Biochemist: The target is an HTH LytTR-type domain-containing protein from Lactobacillales.

Target sequence: MKLLLKEDANIEETMIEVTYKTYDRKLQQLINLVEEKNIDLPGKYQGETHFINMKDVCYIESVDNLTFLYTDQLVFESKEKLYFFEERLLNTSFLRISKNTLLNMDYLKSVSVLPNYKLEAKLLNLEKLVINRHYTKNIKAYLNI

Starting minibinder: QPLTPFEEFLRAFYLHKQALRAVERSGEATPEQEERYASRRREFLRAYQRYKEMKAREARERRQ

Modelled complex:
């Protein structure tokens, strides 16, 4: 990564422009430094609506057309479909890992290889998720592996 | 002590996920893995429905 700095006394505010090949973890970290997103996601627990900060959500999963948000402590249900969350979480650390799952890459501890070109994602809470073959390329690009 | 409908839903949900993960991790799921997944899926959907019915009943009672 190269940095170019130019001083210009005539601008109203500092501007950061990034040209990139791959949307990876380093780019996401830079975006977080410049523009902190504060996204709260709606979810129900025991029938009550909660607003869960995206940083507390480990992953979002559709199971039999029901959507669930997972935190370290609780599971929240949602009436929204997975694509609603995917759109709302664009340009964040959330990546699709299968047809049914969005993973917060900030909770990823390690990856390992599974049969049939799949990956196993081990999370910080030691839970394990499967990254489907069709999504492994984007995950590897994000991780620079 | 018997589980509440919410606790039954959570238990059934985690058992269903466990069966699903076994199928997803396999290169080729066995008939036994597929049947366990189908069985856990049915149990989960029934437990979820019972939980939702309980919540609906509680909401009606509060309006009275």
């Amino acid at each position: 990564m190269k940095l170019l700095l130019k001083e210009d006394a005539n601008i109203e505010e500092t501007m950061i422009e990034v040209t990139y090949k791959t949307y990876d973890r380093k780019l996401q970290q830079l975006i977080n430094l410049v523009e902190e997103k504060n996204i709260d996601l709606p979810g129900k627990y025991q029938g009550e609506t909660h607003f869960i900060n995206m940083k507390d959500v480990c992953y979002i999963e559709s199971v039999d057309n029901l959507t669930f948000l997972y935190t370290d402590q609780l599971v929240f249900e949602s009436k929204e479909k997975l694509y609603f969350f995917e759109e709302r979480l664009l340009n964040t650390s959330f990546l699709r890992i299968s047809k049914n799952t969005l993973l917060n890459m900030d909770y990823l501890k390690s990856v390992s290889v599974l049969p049939n070109y799949k990956l196993e994602a081990k999370l910080l809470n030691l839970e394990k998720l499967v990254i489907n073959r069709h999504y492994t390329k984007n995950i590897k690009a994000y991780l620079n592996i | 002590q018997p589980l509440t409908p919410f606790e039954e839903f959570l238990r059934a949900f985690y058992l269903h996920k466990q069966a699903l993960r076994a199928v997803e991790r396999s290169g080729e799921a066995t008939p036994e893995q597929e049947e366990r997944y189908a069985s856990r899926r049915r149990e989960f959907l029934r437990a979820y429905q019972r939980y939702k019915e309980m919540k609906a009943r509680e909401a009606r009672e509060r309006r009275q």

Structural biologist: All structures and binding outcomes here are predicted rather than measured.

Biochemist: What does K55L do in the binder?

Structural biologist: K55, on helix 2, hydrogen-bonds to the backbone of target Q46. Leucine is predicted to improve binding greatly and is carried forward. It rests against target G47, and since glycine leaves its backbone exposed, a nonpolar side chain may settle there more readily than a charged one.

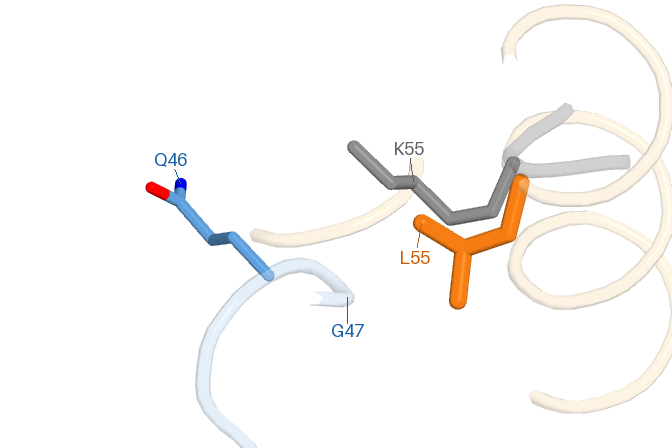
Binder mutation K55L beside target Q46 and G47, with the old side chain gray, the new one orange and target residues blue. Here and below, any dashes link polar atoms that lie close in one sampled model; the text counts only contacts that most of the models share.

Biochemist: How about Y48E, on the same helix?

Structural biologist: Y48 lies against target L66 and E77 and hydrogen-bonds to the latter. Predicted affinity falls sharply, and the binder can no longer be placed reliably. Glutamate probably both uncovers the leucine and repels E77.

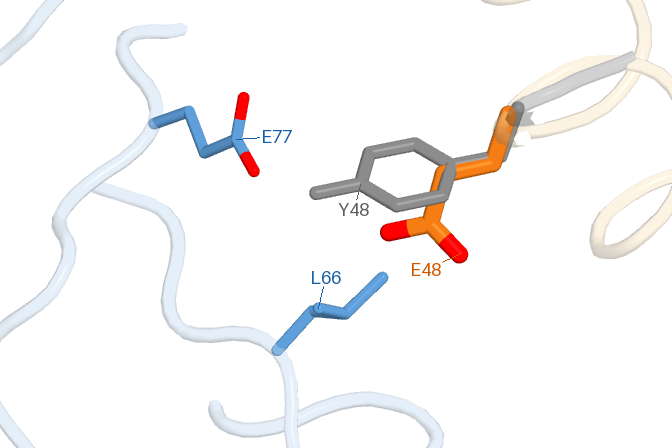
Y48E laid onto the earlier design's pose, with target L66 and E77.

Biochemist: What happens with R41L?

Structural biologist: R41, on helix 2, leans on target D64 and forms a salt bridge with it. The variant scores far below the best design so far. Leucine only grazes target V63, and among other shifts, binder H16 and K17 lose their hydrogen bonds to target D64 and Y70, respectively. The charge pair may help hold those neighbors in position.

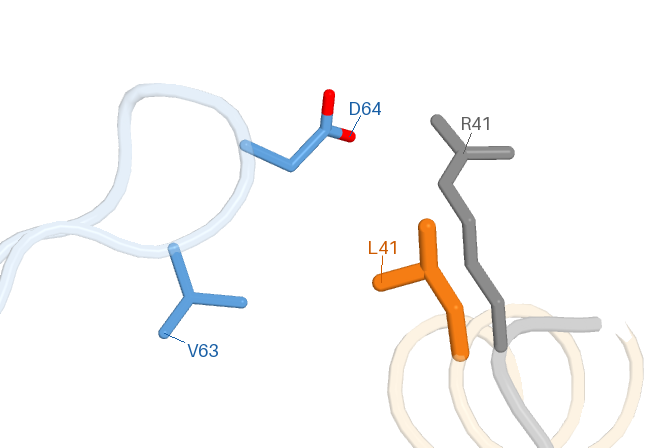
R41L with target V63 and D64.

Biochemist: And reversing a charge with R25E?

Structural biologist: R25, on helix 1, makes a salt bridge with target E120. Predicted binding is greatly reduced, and no dependable bound arrangement emerges. The likely cause is that an attractive pair becomes two negative charges facing each other.

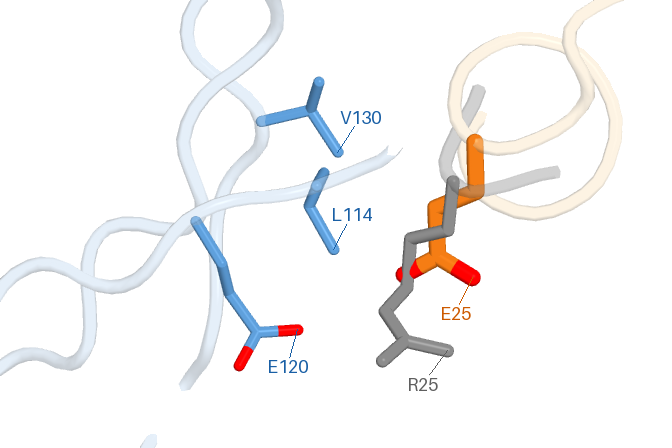
R25E with target L114, E120 and V130.

Biochemist: What does L20M change?

Structural biologist: L20, on helix 1, has no consistent contact with the target. With methionine, predicted affinity rises, so M20 joins L55 in the best design so far. It just brushes target E61 and V63. A flexible, unbranched chain may reach the surface more easily, though such light contact hardly explains the gain.

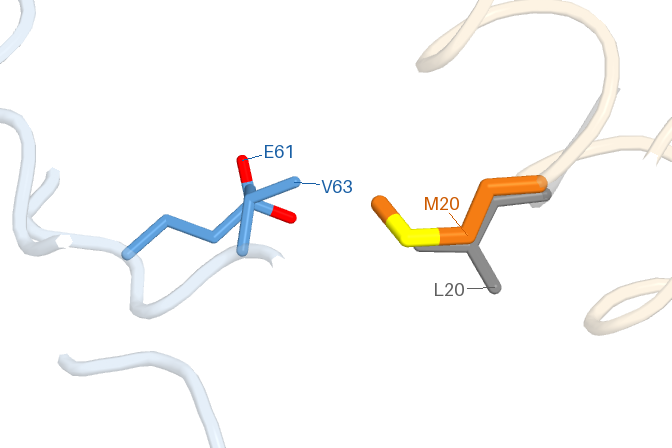
L20M with target E61 and V63.

Biochemist: Back at binder position 55, how does L55Y fare?

Structural biologist: L55 sits against target G47. Tyrosine scores below it, so leucine stays. The ring touches both Q46 and G47 of the target, while farther off binder F13 reaches target V75 and binder E24 comes close to the like-charged target E61. The extra bulk may nudge the binder into a less favorable position.

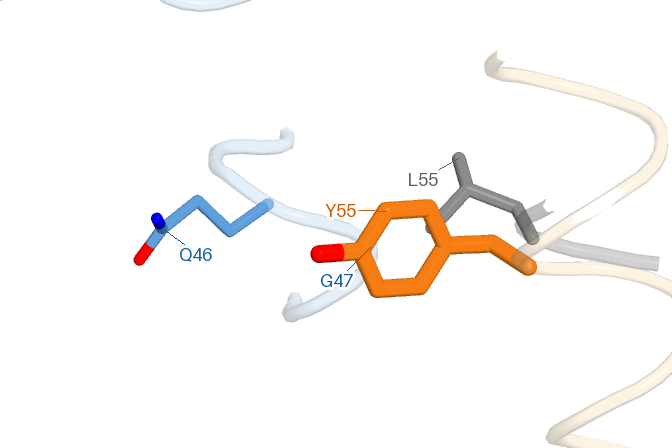
L55Y with target Q46 and G47.

Biochemist: What about F6D, near the start of helix 1?

Structural biologist: F6 nestles against target Y45 and Q46. This mutation is predicted to impair binding severely. Aspartate finds no lasting partner, and binder L55 loses its contact with target G47. A short, charged group presumably cannot replace the broad nonpolar face that seats this end of the binder.

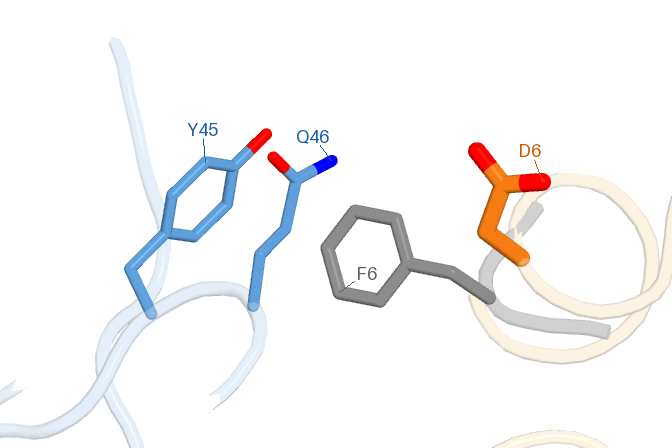
F6D with target Y45 and Q46.

Biochemist: How does R21L compare?

Structural biologist: R21, on helix 1, pairs with target E61 in a salt bridge. Predicted binding is reduced. Leucine contacts target K128 instead, binder R25 ends up near that same positive charge, and binder K17 loses its salt bridge to target E127. The arginine seems to support a wider network of charges.

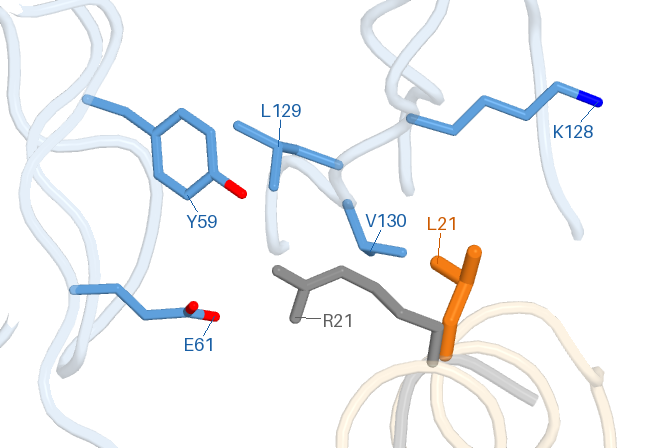
R21L with target Y59, E61, K128, L129 and V130.

Biochemist: The next step is F44E. What comes of it?

Structural biologist: F44, on helix 2, presses against target L66. Predicted affinity drops steeply, leaving the binder's placement uncertain. Burying a carboxylate against leucine would cost it its water with little in return, which probably accounts for the loss.

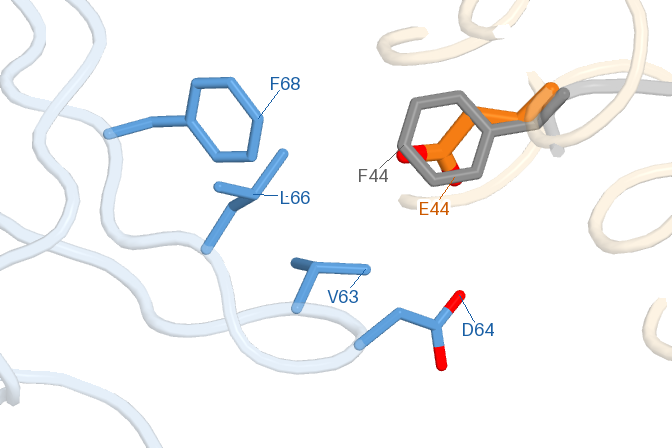
F44E with target V63, D64, L66 and F68.

Biochemist: And F44M at the same position?

Structural biologist: This again replaces the ring that meets target L66, and it too scores far below the best design so far. Methionine lies against target D64 instead. Together, the two variants suggest that nonpolar character alone is insufficient here and that the ring's size and shape matter.

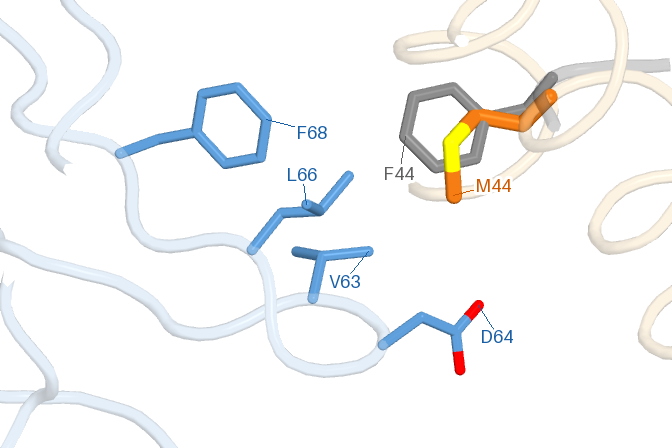
F44M with target V63, D64, L66 and F68.

Biochemist: What does R41I do?

Structural biologist: It removes the arginine paired with target D64. Predicted binding is much reduced, and the complex has no convincing geometry. Both leucine and isoleucine fall short here, which points to a need for arginine's positive charge, its reach, or both.

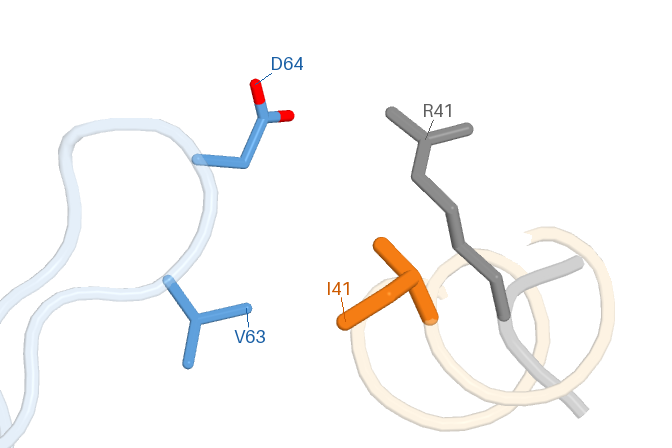
R41I with target V63 and D64.

Biochemist: How does F13W turn out?

Structural biologist: F13, on helix 1, fits against target V63, F68 and Y70, a largely nonpolar patch on the strands. Tryptophan is predicted to impair binding greatly. Without a trustworthy pose its contacts cannot be read, but the double ring may be too large for the space.

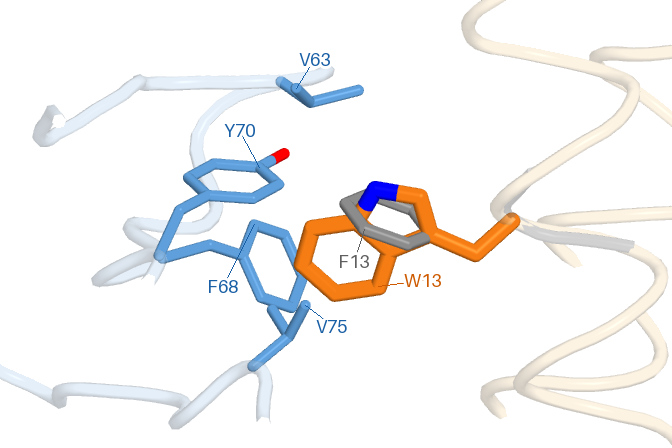
F13W laid onto the earlier design's pose, with target V63, F68, Y70 and V75.

Biochemist: And the same exchange in F6W?

Structural biologist: F6 has target Y45 and Q46 as its partners. Predicted affinity falls, though less than with aspartate. Tryptophan keeps both partners, and binder F44 picks up target V63, so the contacts do not explain the decline. An aromatic face seems useful here, with phenylalanine perhaps the closer fit.

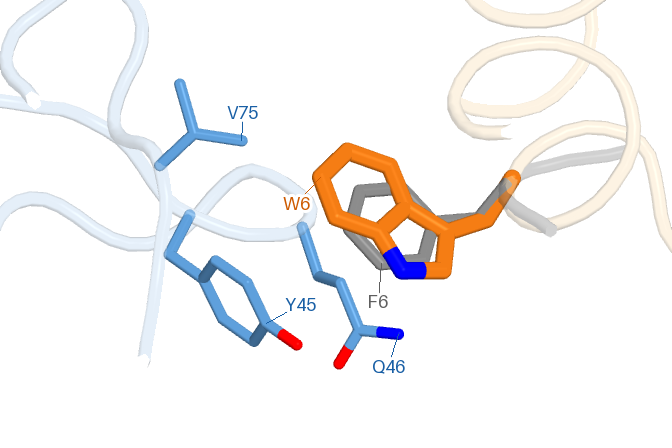
F6W with target Y45, Q46 and V75.

Biochemist: What if L55K restores the starting lysine, now alongside binder M20?

Structural biologist: That gives up the leucine resting on target G47. The variant scores far below the best design so far. Lysine only skims target Q46 and G47, supporting the idea that this spot prefers a medium-sized nonpolar side chain.

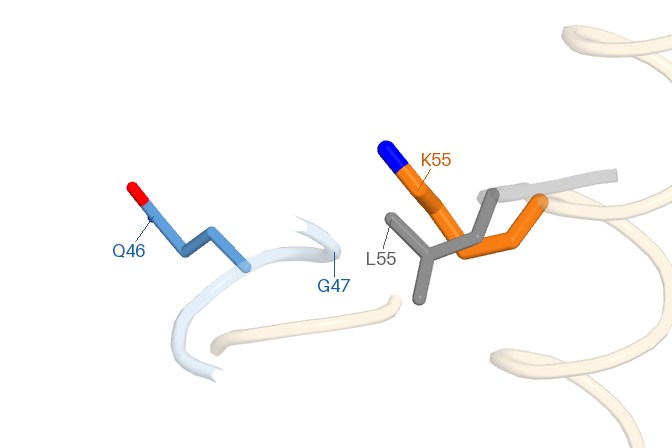
L55K with target Q46 and G47.

Biochemist: What is the effect of M20H?

Structural biologist: M20 lightly touches target E61 and V63. With histidine, predicted binding is reduced, so methionine remains. Histidine makes no persistent target contact, despite gains elsewhere such as a hydrogen bond from binder R21 to the backbone of target K128. A rigid, polar ring may follow this surface less well.

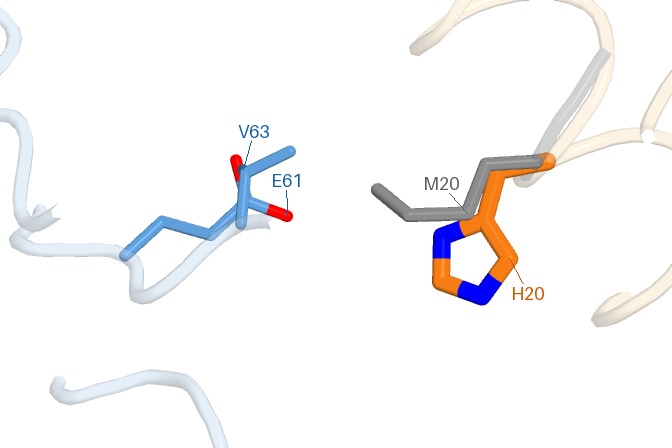
M20H with target E61 and V63.

Biochemist: How about F9V?

Structural biologist: F9, on helix 1, meets the ring of target F68. Predicted affinity falls a long way, and no well-defined complex results. Valine is probably too short to replace that aromatic contact, and it also tends to favor helices less.

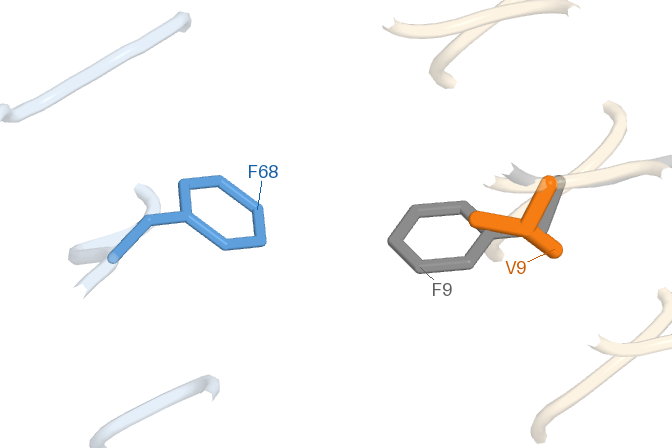
F9V laid onto the earlier design's pose, with target F68.

Biochemist: What happens with F13L?

Structural biologist: F13 contacts target V63, F68 and Y70. Leucine is predicted to improve binding and is kept. It retains target V63 and F68 but not Y70, while binder F44 gains contact with V63 and F68 too. A smaller side chain may let helix 2 settle closer, which would also fit the loss with bulky tryptophan.

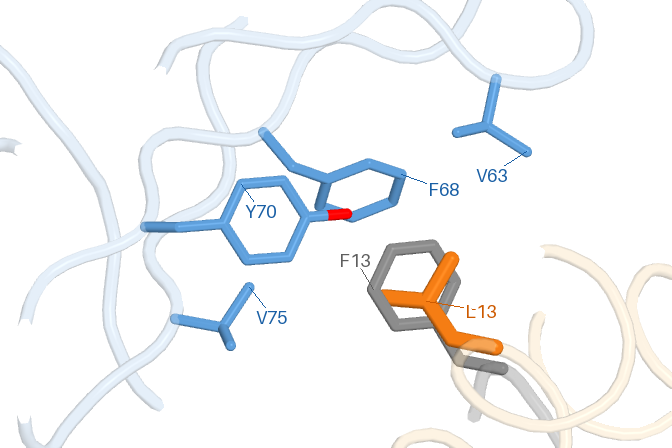
F13L with target V63, F68, Y70 and V75.

Biochemist: Which design ranks highest overall?

Structural biologist: The one carrying F13L/L20M/K55L. It scores far above the start, and its interface is predicted with confidence.

Its sequence: QPLTPFEEFLRALYLHKQAMRAVERSGEATPEQEERYASRRREFLRAYQRYKEMLAREARERRQ

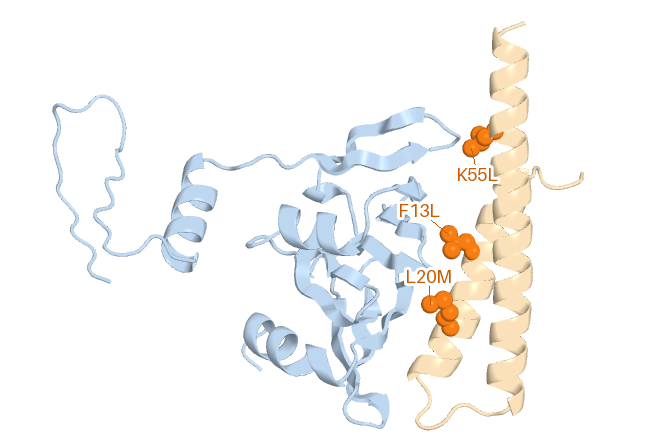
The whole final complex, with the target pale blue, the binder pale orange and the changed binder side chains L13, M20 and L55 as orange spheres.

Biochemist: So what does this target want from a binder?

Structural biologist: The predictions favor a closely fitted nonpolar core over target V63, L66 and F68. The binder supplies it with phenylalanines at 9 and 44, leucine at 13 and tyrosine at 48, which also hydrogen-bonds to target E77. Beside that core, the target stretch from Y45 to G47 is best served by phenylalanine at binder position 6 and leucine at 55. Flexible methionine is preferred at binder position 20, for less obvious reasons.

They also favor positive partners for the target's acidic residues, with binder R41 facing target D64, R25 facing target E120 and R21 facing target E61. Binder H16, K17 and K52 add polar contacts, although no step varies them.

The changes to avoid in the binder are acidic side chains at 6, 25, 44 or 48, nonpolar replacements for the arginines at 21 and 41, and loss of the rings at 9 and 44. Lysine at 55 and histidine at 20 are also disfavored. So is added bulk from tryptophan at 6 or 13 or tyrosine at 55: at these positions, fit appears to count for more than size.